# Nanobody mutations at the interface with Acb1

The target is the anti-CBASS protein Acb1 from Yersinia phage phiR1-RT.

Target sequence: MLTFDEAAEGLYVAAKYSELTLDAIEMLQRELKVPNPVPREKIHSTICYSRVMVPYSVASGSFEVATSGHLEVWNHGSSPLLVLVLDSDYLRCRHQYARAIGATHDFQDYTPHITLSYNVGVLKYPKEKYPIRVVLDREYKEPLKLDWADDLK

Starting nanobody binder, numbered sequentially along the chain: QVQLQESGGGLVQAGGSLRLSCAASGRTNWISKMGWYRQAPGKEREFVATIYGYGTIKYADSVKGRFTISRDNAKNTVYLQMNSLKPEDTAVYYCAAKVRPPDYMDPNDLEEEIYWGQGTQVTVSS

Predicted structure:
């Protein structure tokens, strides 16, 4: 048996997008009849999910982070995700910045994306490049509460 | 779906060493962490060691300084080097892998799914 009273904190950083970008994402969700669509206010792209805290400085400003992407379904377990994978040098560079100052990343690769549904089921979707103007509104960050005790059960 | 196969268990004298291996197959690109647990007869399964993708490592107090976990990401394989073995280390050793989505609407509400191997017996004779 092992007890840990201390909470480990990690770091979460995400991009949030302009109203026009959110309009375009909602249109895409509607046109494809995406089941369980991510609500407008929850649309984002993860830049960093780090198991350690680092002094990341969020960016501000309104500019294009991508002009195209493509759709994929990601099967990680019991619920398939529908994602719009973004062709974004900006998001890749921001992720690299986080890594350079010490942030961790749980996976082999970082793939910038917008999740359209966390439970898409079976859906037919176009495979080709999808033109879409993705414009940053802001980055935001918050602590991750990492429950150390979960690793011991 | 992830499948885990342990190997490297066996019988060893106290003070000896063994190296366990755990190979992961299936949808391995979403494994966020891997680890080792053990269960002695009549006891609850207990944590031994875990490793995150970029090398953050945790050990149970009972094995610190004696056991070393490592991971070969190219082979999706985790290893447990067990040195200075004691009879109380006798147990079935289970590999575990946790899988998570790459993001979630609230990152602090994320739940990881856990997958287990079949176990490999380690017996340390006095």
């Amino acid at each position: 048996m092992l007890t840990f009273d201390e909470a480990a904190e990690g770091l979460y950083v995400a991009a949030k997008y302009s109203e026009l970008t959110l309009d375009a994402i909602e249109m895409l969700q509607r046109e494809l009849k995406v089941p369980n669509p991510v609500p407008r206010e929850k649309i984002h792209s993860t830049i960093c999910y780090s198991r350690v805290m680092v002094p990341y400085s969020v960016a501000s400003g309104s500019f294009e982070v991508a002009t195209s992407g493509h759709l994929e379904v990601w099967n990680h377990g019991s619920s398939p995700l529908l994602v719009l994978v973004l062709d974004s040098d900006y998001l890749r560079c921001r992720h690299q910045y986080a890594r350079a100052i010490g942030a961790t990343h749980d996976f082999q690769d970082y793939t910038p994306h917008i999740t359209l549904s966390y439970n898409v089921g079976v859906l037919k979707y176009p495979k080709e490049k999808y033109p879409i103007r993705v414009v940053l509104d802001r980055e935001y960050k918050e602590p991750l509460k990492l429950d150390w005790a979960d690793d011991l059960k | 779906q992830v499948q885990l196969q342990e190997s490297g268990g066996g019988l060893v004298q106290a003070g000896g060493s063994l190296r366990l291996s755990c190979a992961a197959s299936g949808r391995t690109n979403w494994i966020s962490k891997m680890g080792w647990y053990r269960q002695a007869p009549g006891k609850e399964r207990e944590f031994v060691a875990t490793i995150y993708g970029y090398g953050t490592i945790k050990y149970a107090d009972s094995v610190k300084g004696r056991f070393t976990i490592s991971r070969d990401n190219a082979k999706n394989t985790v290893y447990l080097q067990m040195n200075s073995l004691k009879p109380e280390d006798t147990a079935v050793y289970y590999c575990a892998a946790k899988v998570r989505p790459p993001d979630y609407m609230d990152p602090n509400d994320l739940e990881e799914e856990i997958y287990w191997g079949q176990g490999t017996q380690v017996t340390v004779s006095s």

All structures and outcomes here are computed rather than measured, with each effect judged from a predicted interface.

## Trial 1: Trp30Val

What impact does Trp30Val have on predicted binding strength?

Result: It decreases, and the starting design is kept.

The binder's Trp30, in CDR1, lies against target Trp74, His76 and Phe107. Valine reaches only His76, which suggests that it is too small to span this aromatic patch.

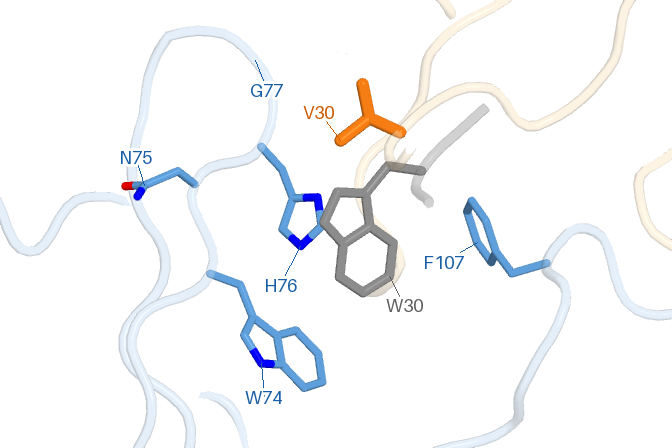
Trp30Val near target Trp74, His76 and Phe107, with the old side chain gray, the new one orange and target residues blue. Here and below, any dashes link polar atoms that lie close in one sampled model; some don't hold up in repeat predictions, and the text doesn't count them.

## Trial 2: Trp30His + Tyr54His + Lys58Ala

If the binder carried these mutations, would its predicted binding get stronger?

Result: No, it would weaken instead, so none is kept.

The binder shifts. Its His30 meets target Trp74 and hydrogen-bonds to Asn75, but loses His76 and Phe107. Its His54 trades target Phe107 for Arg51 and Thr104, while its Ala58 touches target Leu2. Reduced aromatic contact may explain the decline, though no single mutation can be blamed.

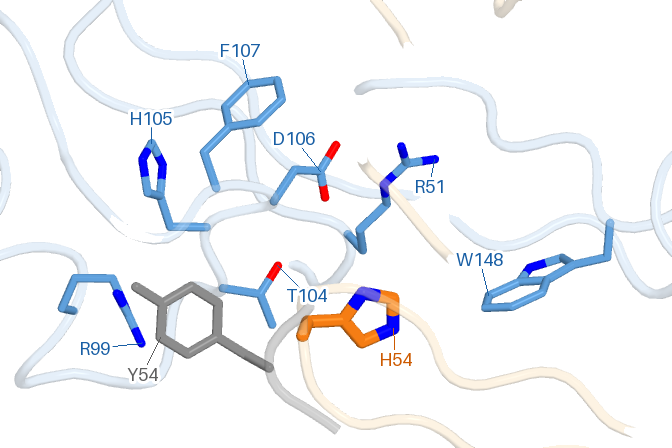
Tyr54His with target Arg51, Thr104 and Phe107.

## Trial 3: Lys33Tyr + Tyr52Lys + Arg100Tyr + Asp103Trp

In which direction does this combination push predicted binding?

Result: Sharply downward. The starting design stays.

Originally, binder Lys33 and Arg100 form salt bridges with target Asp151 and Asp106, respectively. Binder Tyr52 hydrogen-bonds to target Asp151, and binder Asp103 to target Thr115 and Tyr118. The variant cannot be placed reliably, perhaps because so many polar pairings are disturbed together.

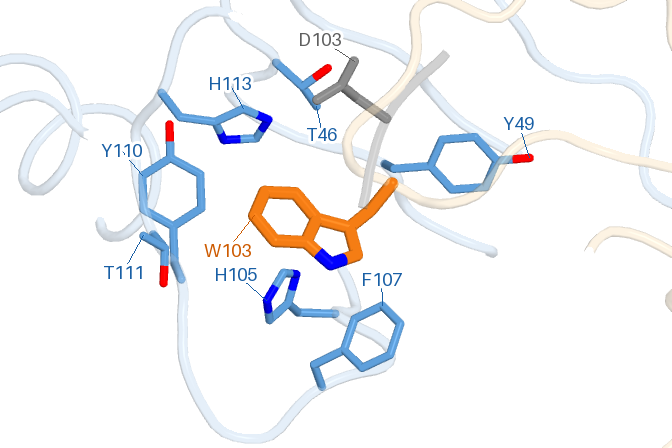
Asp103Trp with target Tyr49, Phe107 and His113.

## Trial 4: Met105Tyr

Relative to the best design so far, is Met105Tyr predicted to bind more tightly or more loosely?

Result: Neither; modelled affinity is about the same, and the mutation is not kept.

Binder Met105, in CDR3, touches target Val38, Lys42 and Tyr118, with a backbone hydrogen bond to the last. Tyrosine retains only the packing against Lys42 and Tyr118, so this position appears tolerant.

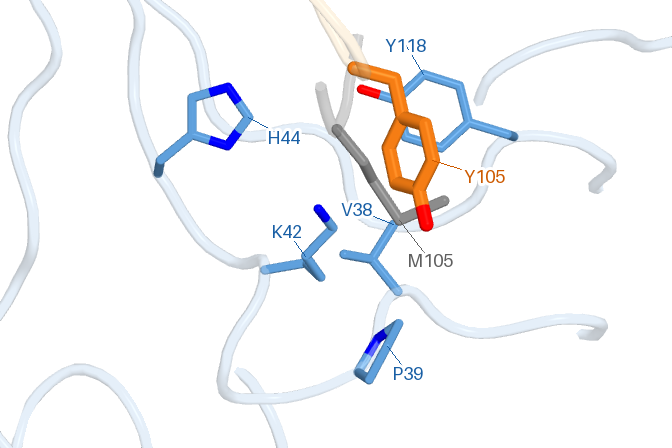
Met105Tyr with target Val38, Lys42 and Tyr118.

## Trial 5: Tyr54Asp + Asn108His + Glu113Thr

Can this combination be regarded as beneficial for engaging the target?

Result: Yes, it is predicted to be beneficial, and all three mutations carry forward.

Binder Asp54, in CDR2, gives up tyrosine's contact with target Phe107 for a salt bridge to Arg99 and hydrogen bonds to the His105 backbone. Binder His108 still touches target Leu144 but loses asparagine's hydrogen bonds, and binder Thr113 loses the bond to target Ser78. The new charge pair is a plausible source of the gain, but it is not tested alone.

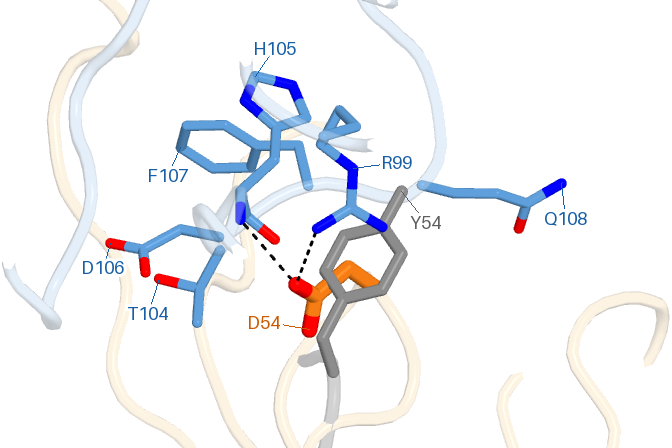
Tyr54Asp with target Arg99, His105 and Phe107.

## Trial 6: Gly53Tyr + Lys98His + Met105Glu + His108Asn

Does this variant outperform the best design so far in predicted binding?

Result: Yes, slightly. All four mutations carry forward, including the return to Asn108.

Binder Gly53 makes a backbone hydrogen bond with target Asp106, whereas tyrosine rests along Asp106, Phe107 and Gln108. Binder His98 loses target Leu152, binder Glu105 keeps only target Tyr118, and binder Asn108 just grazes the target around Leu144. The added aromatic surface may help, but the binder also shifts and the credit cannot be divided.

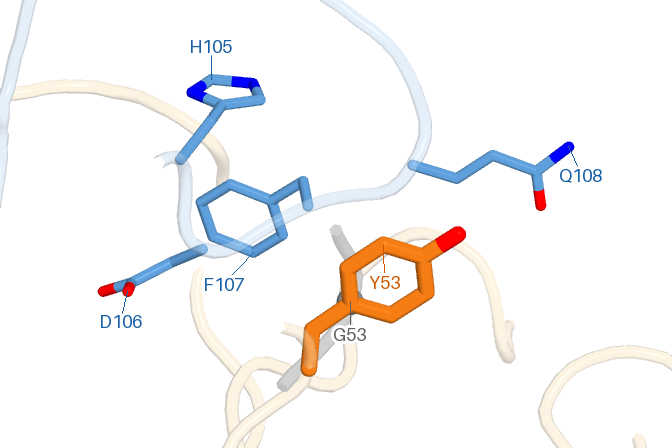
Gly53Tyr with target Asp106, Phe107 and Gln108.

## Trial 7: Thr56Asp + Tyr104Pro + Asn108His

How do these mutations affect predicted binding strength?

Result: It is essentially unaffected, and the set is not kept.

Binder Asp56 gains a salt bridge to target Arg51, and binder His108 a hydrogen bond to target Glu142. Replacing binder Tyr104 with proline sacrifices contacts with target Tyr12, Thr46 and His44, leaving only Tyr49. Gains and losses may cancel.

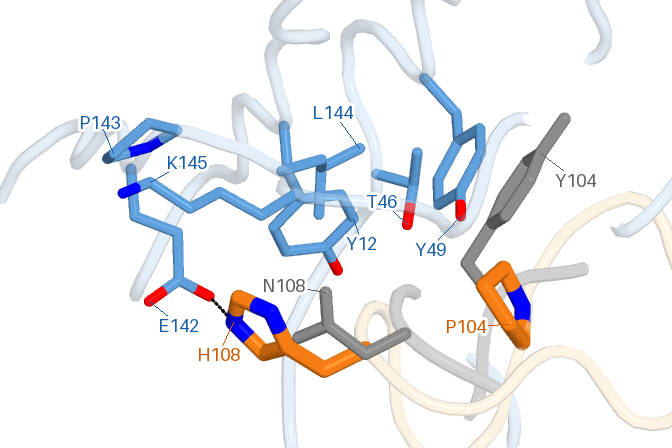
Tyr104Pro + Asn108His with target Tyr12, Tyr49, Glu142 and Leu144.

## Trial 8: Trp30Gly

If the binder carried Trp30Gly, would its predicted binding strengthen?

Result: No, it would weaken, so Trp30 stays.

Binder Trp30 now rests on target Trp74 and Asn75. Glycine, with no side chain, only brushes target His76 and Phe107, and binder Pro101 also loses contacts. As with valine, the missing ring surface is a likely cause.

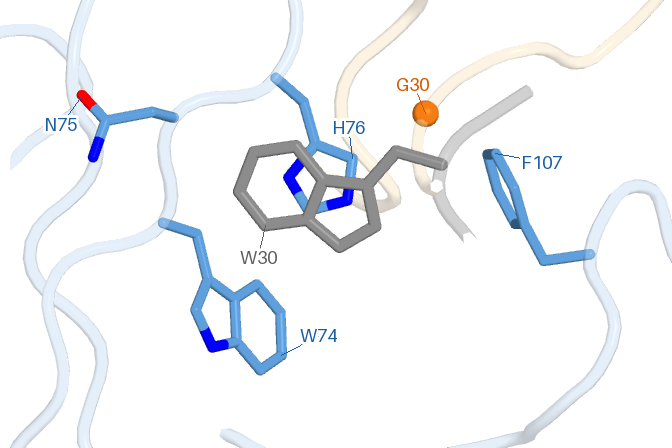
Trp30Gly with target Trp74, Asn75, His76 and Phe107.

## Trial 9: Asp54Pro + Ile57Leu + Leu110Ile

Which way do these mutations move predicted binding?

Result: Downward, and none is kept.

Binder Asp54 touches target Thr104, while proline merely skims target Arg99 and His105. Binder position 57 has no lasting contact either way, and position 110 stays against target Tyr49. Proline, lacking both charge and a backbone NH, may suit this polar patch poorly, although its effect is not isolated.

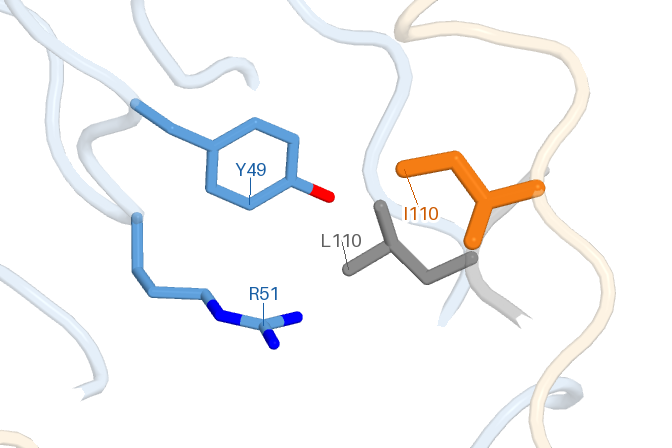
Leu110Ile with target Tyr49 and Arg51.

## Trial 10: Pro101Asn

Compared with the best design so far, is Pro101Asn a tighter or a looser binder?

Result: It is predicted to be far looser. Pro101 stays.

Binder Pro101 nestles against target Trp74, His76 and Leu81. Asparagine adds a hydrogen bond to His76 but loses Trp74, and binder Asp103 loses its bond to target His113. Proline's rigid ring may hold CDR3 in the shape that its neighbors need.

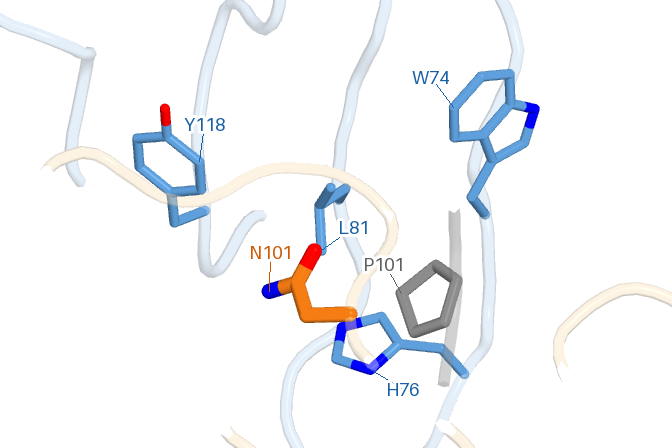
Pro101Asn with target Trp74, His76 and Leu81.

## Trial 11: Thr56Asp

Can Thr56Asp alone be considered beneficial for predicted binding?

Result: Yes, slightly, and it carries forward.

Neither side chain contacts the target consistently, and the salt bridge to target Arg51 from trial 7 is absent. Instead, binder Asp54 regains its links to target Arg99 and His105, and binder Lys58 meets target Asp151. The benefit therefore seems indirect.

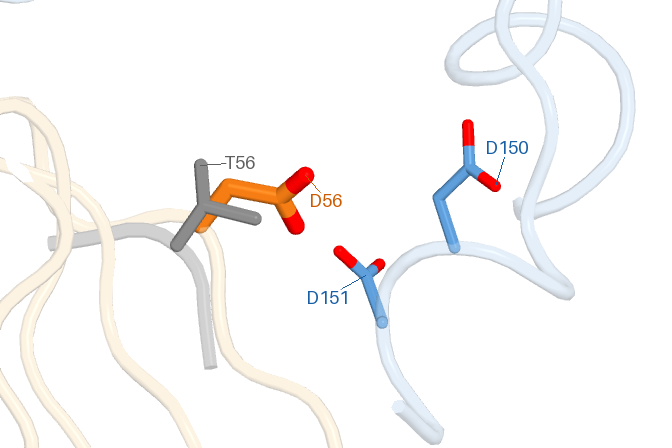
Thr56Asp with target Asp150 and Asp151.

## Trial 12: Trp30Phe + Tyr104Pro + Glu105Pro

Is this variant expected to outperform the best design so far at binding?

Result: No, it is expected to underperform and is set aside.

Binder Phe30 keeps target Trp74 and Asn75 and adds His76, while binder Pro105 still touches target Tyr118. The clearest loss is at binder position 104, where proline gives up the hydrogen bond to target His44 and most packing against Tyr12, Thr46 and Tyr49. That loss may matter more without trial 7's accompanying gains.

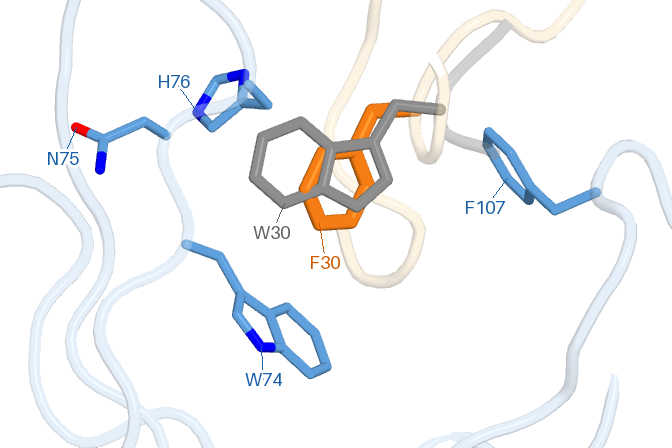
Trp30Phe with target Trp74, Asn75 and His76.

## Trial 13: Asp103Phe

What does Asp103Phe do to predicted binding strength?

Result: It decreases greatly, so Asp103 stays.

Binder Asp103 hydrogen-bonds to target His113, Thr115 and Tyr118. Phenylalanine is bulkier and cannot replace those bonds, and no dependable bound arrangement emerges. The site appears to need a small polar group, consistent with the tryptophan-containing variant in trial 3.

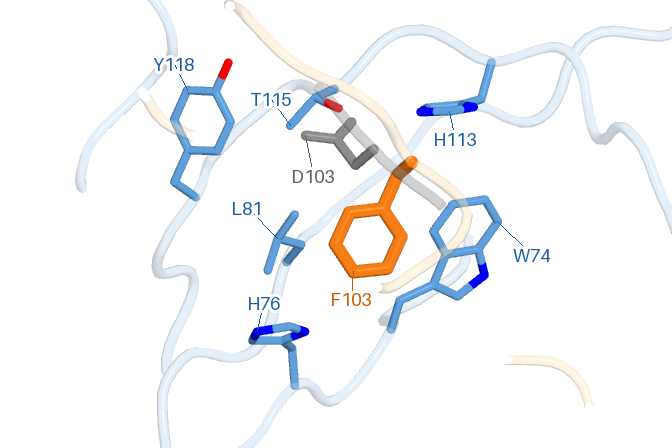
Asp103Phe with target His113, Thr115 and Tyr118.

## Trial 14: Asn108Val

With Asn108Val, would predicted binding get stronger?

Result: No, it would become much weaker. Asn108 stays.

Binder Asn108 makes only glancing contact with target Glu142, Leu144 and Lys145, and valine makes none that lasts. These contacts do not explain so large a drop. Since histidine appears tolerated here, valine's branching near the backbone might disturb the loop.

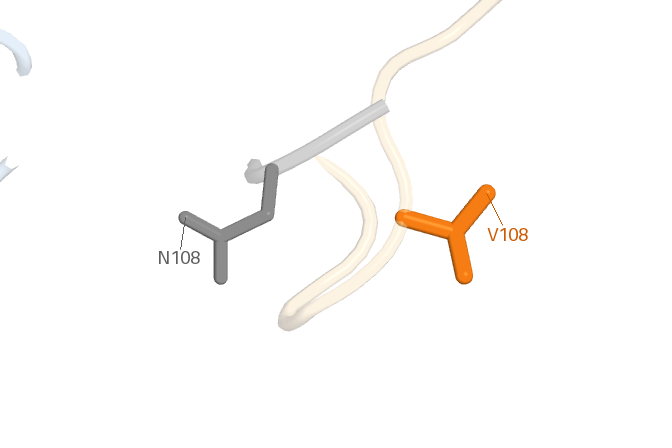
Asn108Val, with the old binder overlaid on the new pose and no target residue close enough to draw.

## Trial 15: Tyr53Lys

Is Tyr53Lys modelled as a tighter or a looser binder than the best design so far?

Result: Looser, so Tyr53 is retained.

Binder Tyr53 covers target Asp106, Phe107 and Gln108. Lysine loses Gln108 and forms no salt bridge with Asp106, despite their opposite charges. A flat ring seems to fit this target loop better than a flexible charged chain.

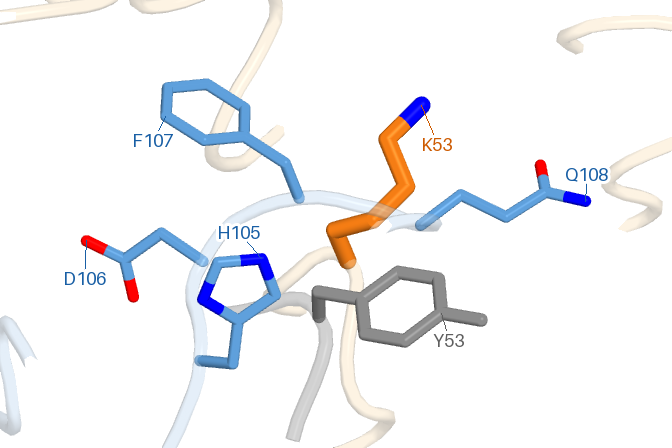
Tyr53Lys with target Asp106, Phe107 and Gln108.

## Trial 16: Arg100His + Pro102Phe + Pro107Ile

In which direction does this set push predicted binding?

Result: Steeply downward, and none is kept.

Beforehand, binder Arg100 pairs with target Asp106, binder Pro102 sits against target Trp74 and Phe107, and binder Pro107 against target Tyr12, Tyr49 and Leu144. The variant's placement is too uncertain to assign contacts. Losing the salt bridge, the prolines' rigidity or their close fit could each contribute.

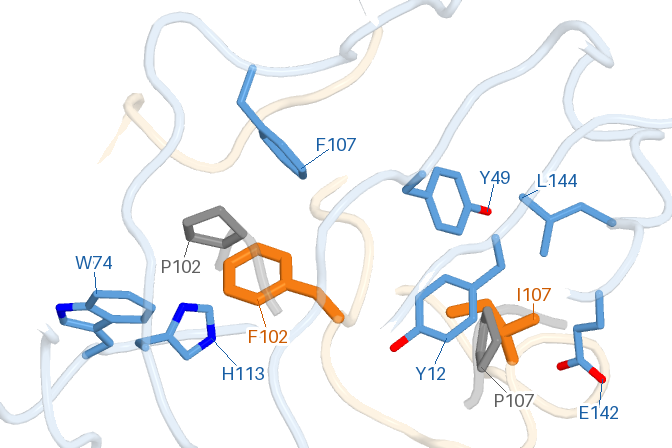
Pro102Phe + Pro107Ile with target Tyr12, Tyr49, Trp74 and Phe107.

## Trial 17: Tyr52Arg

Can Tyr52Arg be regarded as beneficial for engaging the target?

Result: No, it is predicted to make little difference and is not kept.

Binder Tyr52 hydrogen-bonds to target Arg51 and Asp151. Arginine forms a salt bridge with Asp151 but brings positive charge close to Arg51, so attraction and repulsion may roughly balance.

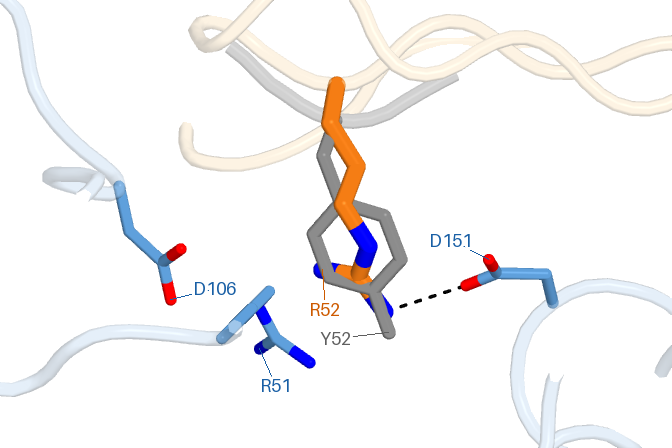
Tyr52Arg with target Arg51, Asp106 and Asp151.

## Trial 18: Arg100Tyr

Does Arg100Tyr outperform the best design so far in predicted binding?

Result: No, it underperforms by a wide margin. Arg100 stays.

Tyrosine preserves contact with target Phe107 and removes a like-charge encounter with target Arg51, but loses the salt bridge to target Asp106. That pairing apparently outweighs the nearby repulsion, in keeping with trials 3 and 16.

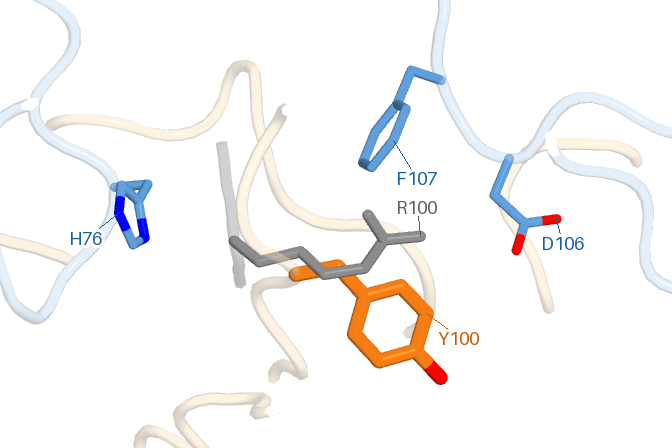
Arg100Tyr with target His76, Asp106 and Phe107.

## Gly53Tyr + Tyr54Asp + Thr56Asp + Lys98His + Met105Glu + Glu113Thr

The best design overall is the one from trial 11. It carries these six mutations, has a confidently modelled interface and is predicted to bind far better than the start.

Final sequence: QVQLQESGGGLVQAGGSLRLSCAASGRTNWISKMGWYRQAPGKEREFVATIYYDGDIKYADSVKGRFTISRDNAKNTVYLQMNSLKPEDTAVYYCAAHVRPPDYEDPNDLEETIYWGQGTQVTVSS

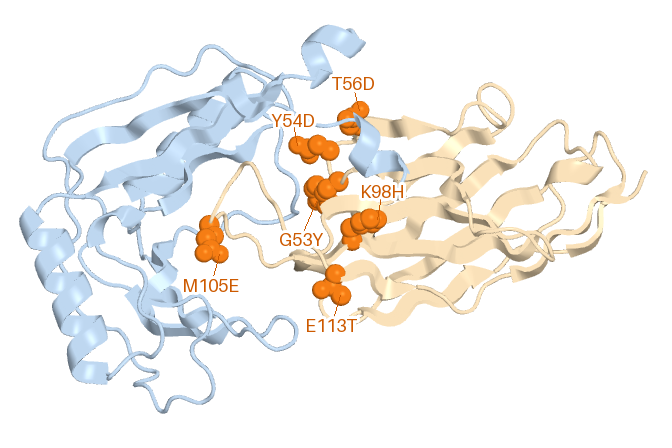
The whole final complex, with the target pale blue, the binder pale orange and side chains that differ from the start as orange spheres.

## What Acb1 wants from a binder

In CDR3, the predictions most strongly favor aspartate at 103 for target His113, Thr115 and Tyr118, arginine at 100 for target Asp106, and proline at 101 beside target His76 and Leu81. Binder Pro102, Tyr104 and Pro107 supply rings against the target's aromatic surfaces, though they are tested only in combinations.

In the other loops, the predictions favor large aromatics: tryptophan at 30 against target Trp74, and tyrosine at 53 along target Asp106 to Gln108. Aspartate at 54, facing target Arg99, belongs to a favored combination, and aspartate at 56 helps slightly. Binder positions 52 and 105 allow some variation.

The predictions argue against shrinking binder position 30, or placing aromatics at 100 or 103, asparagine at 101, lysine at 53 or valine at 108. They also suggest checking the neighbors of any added charge, since a new salt bridge beside a like charge may bring no gain.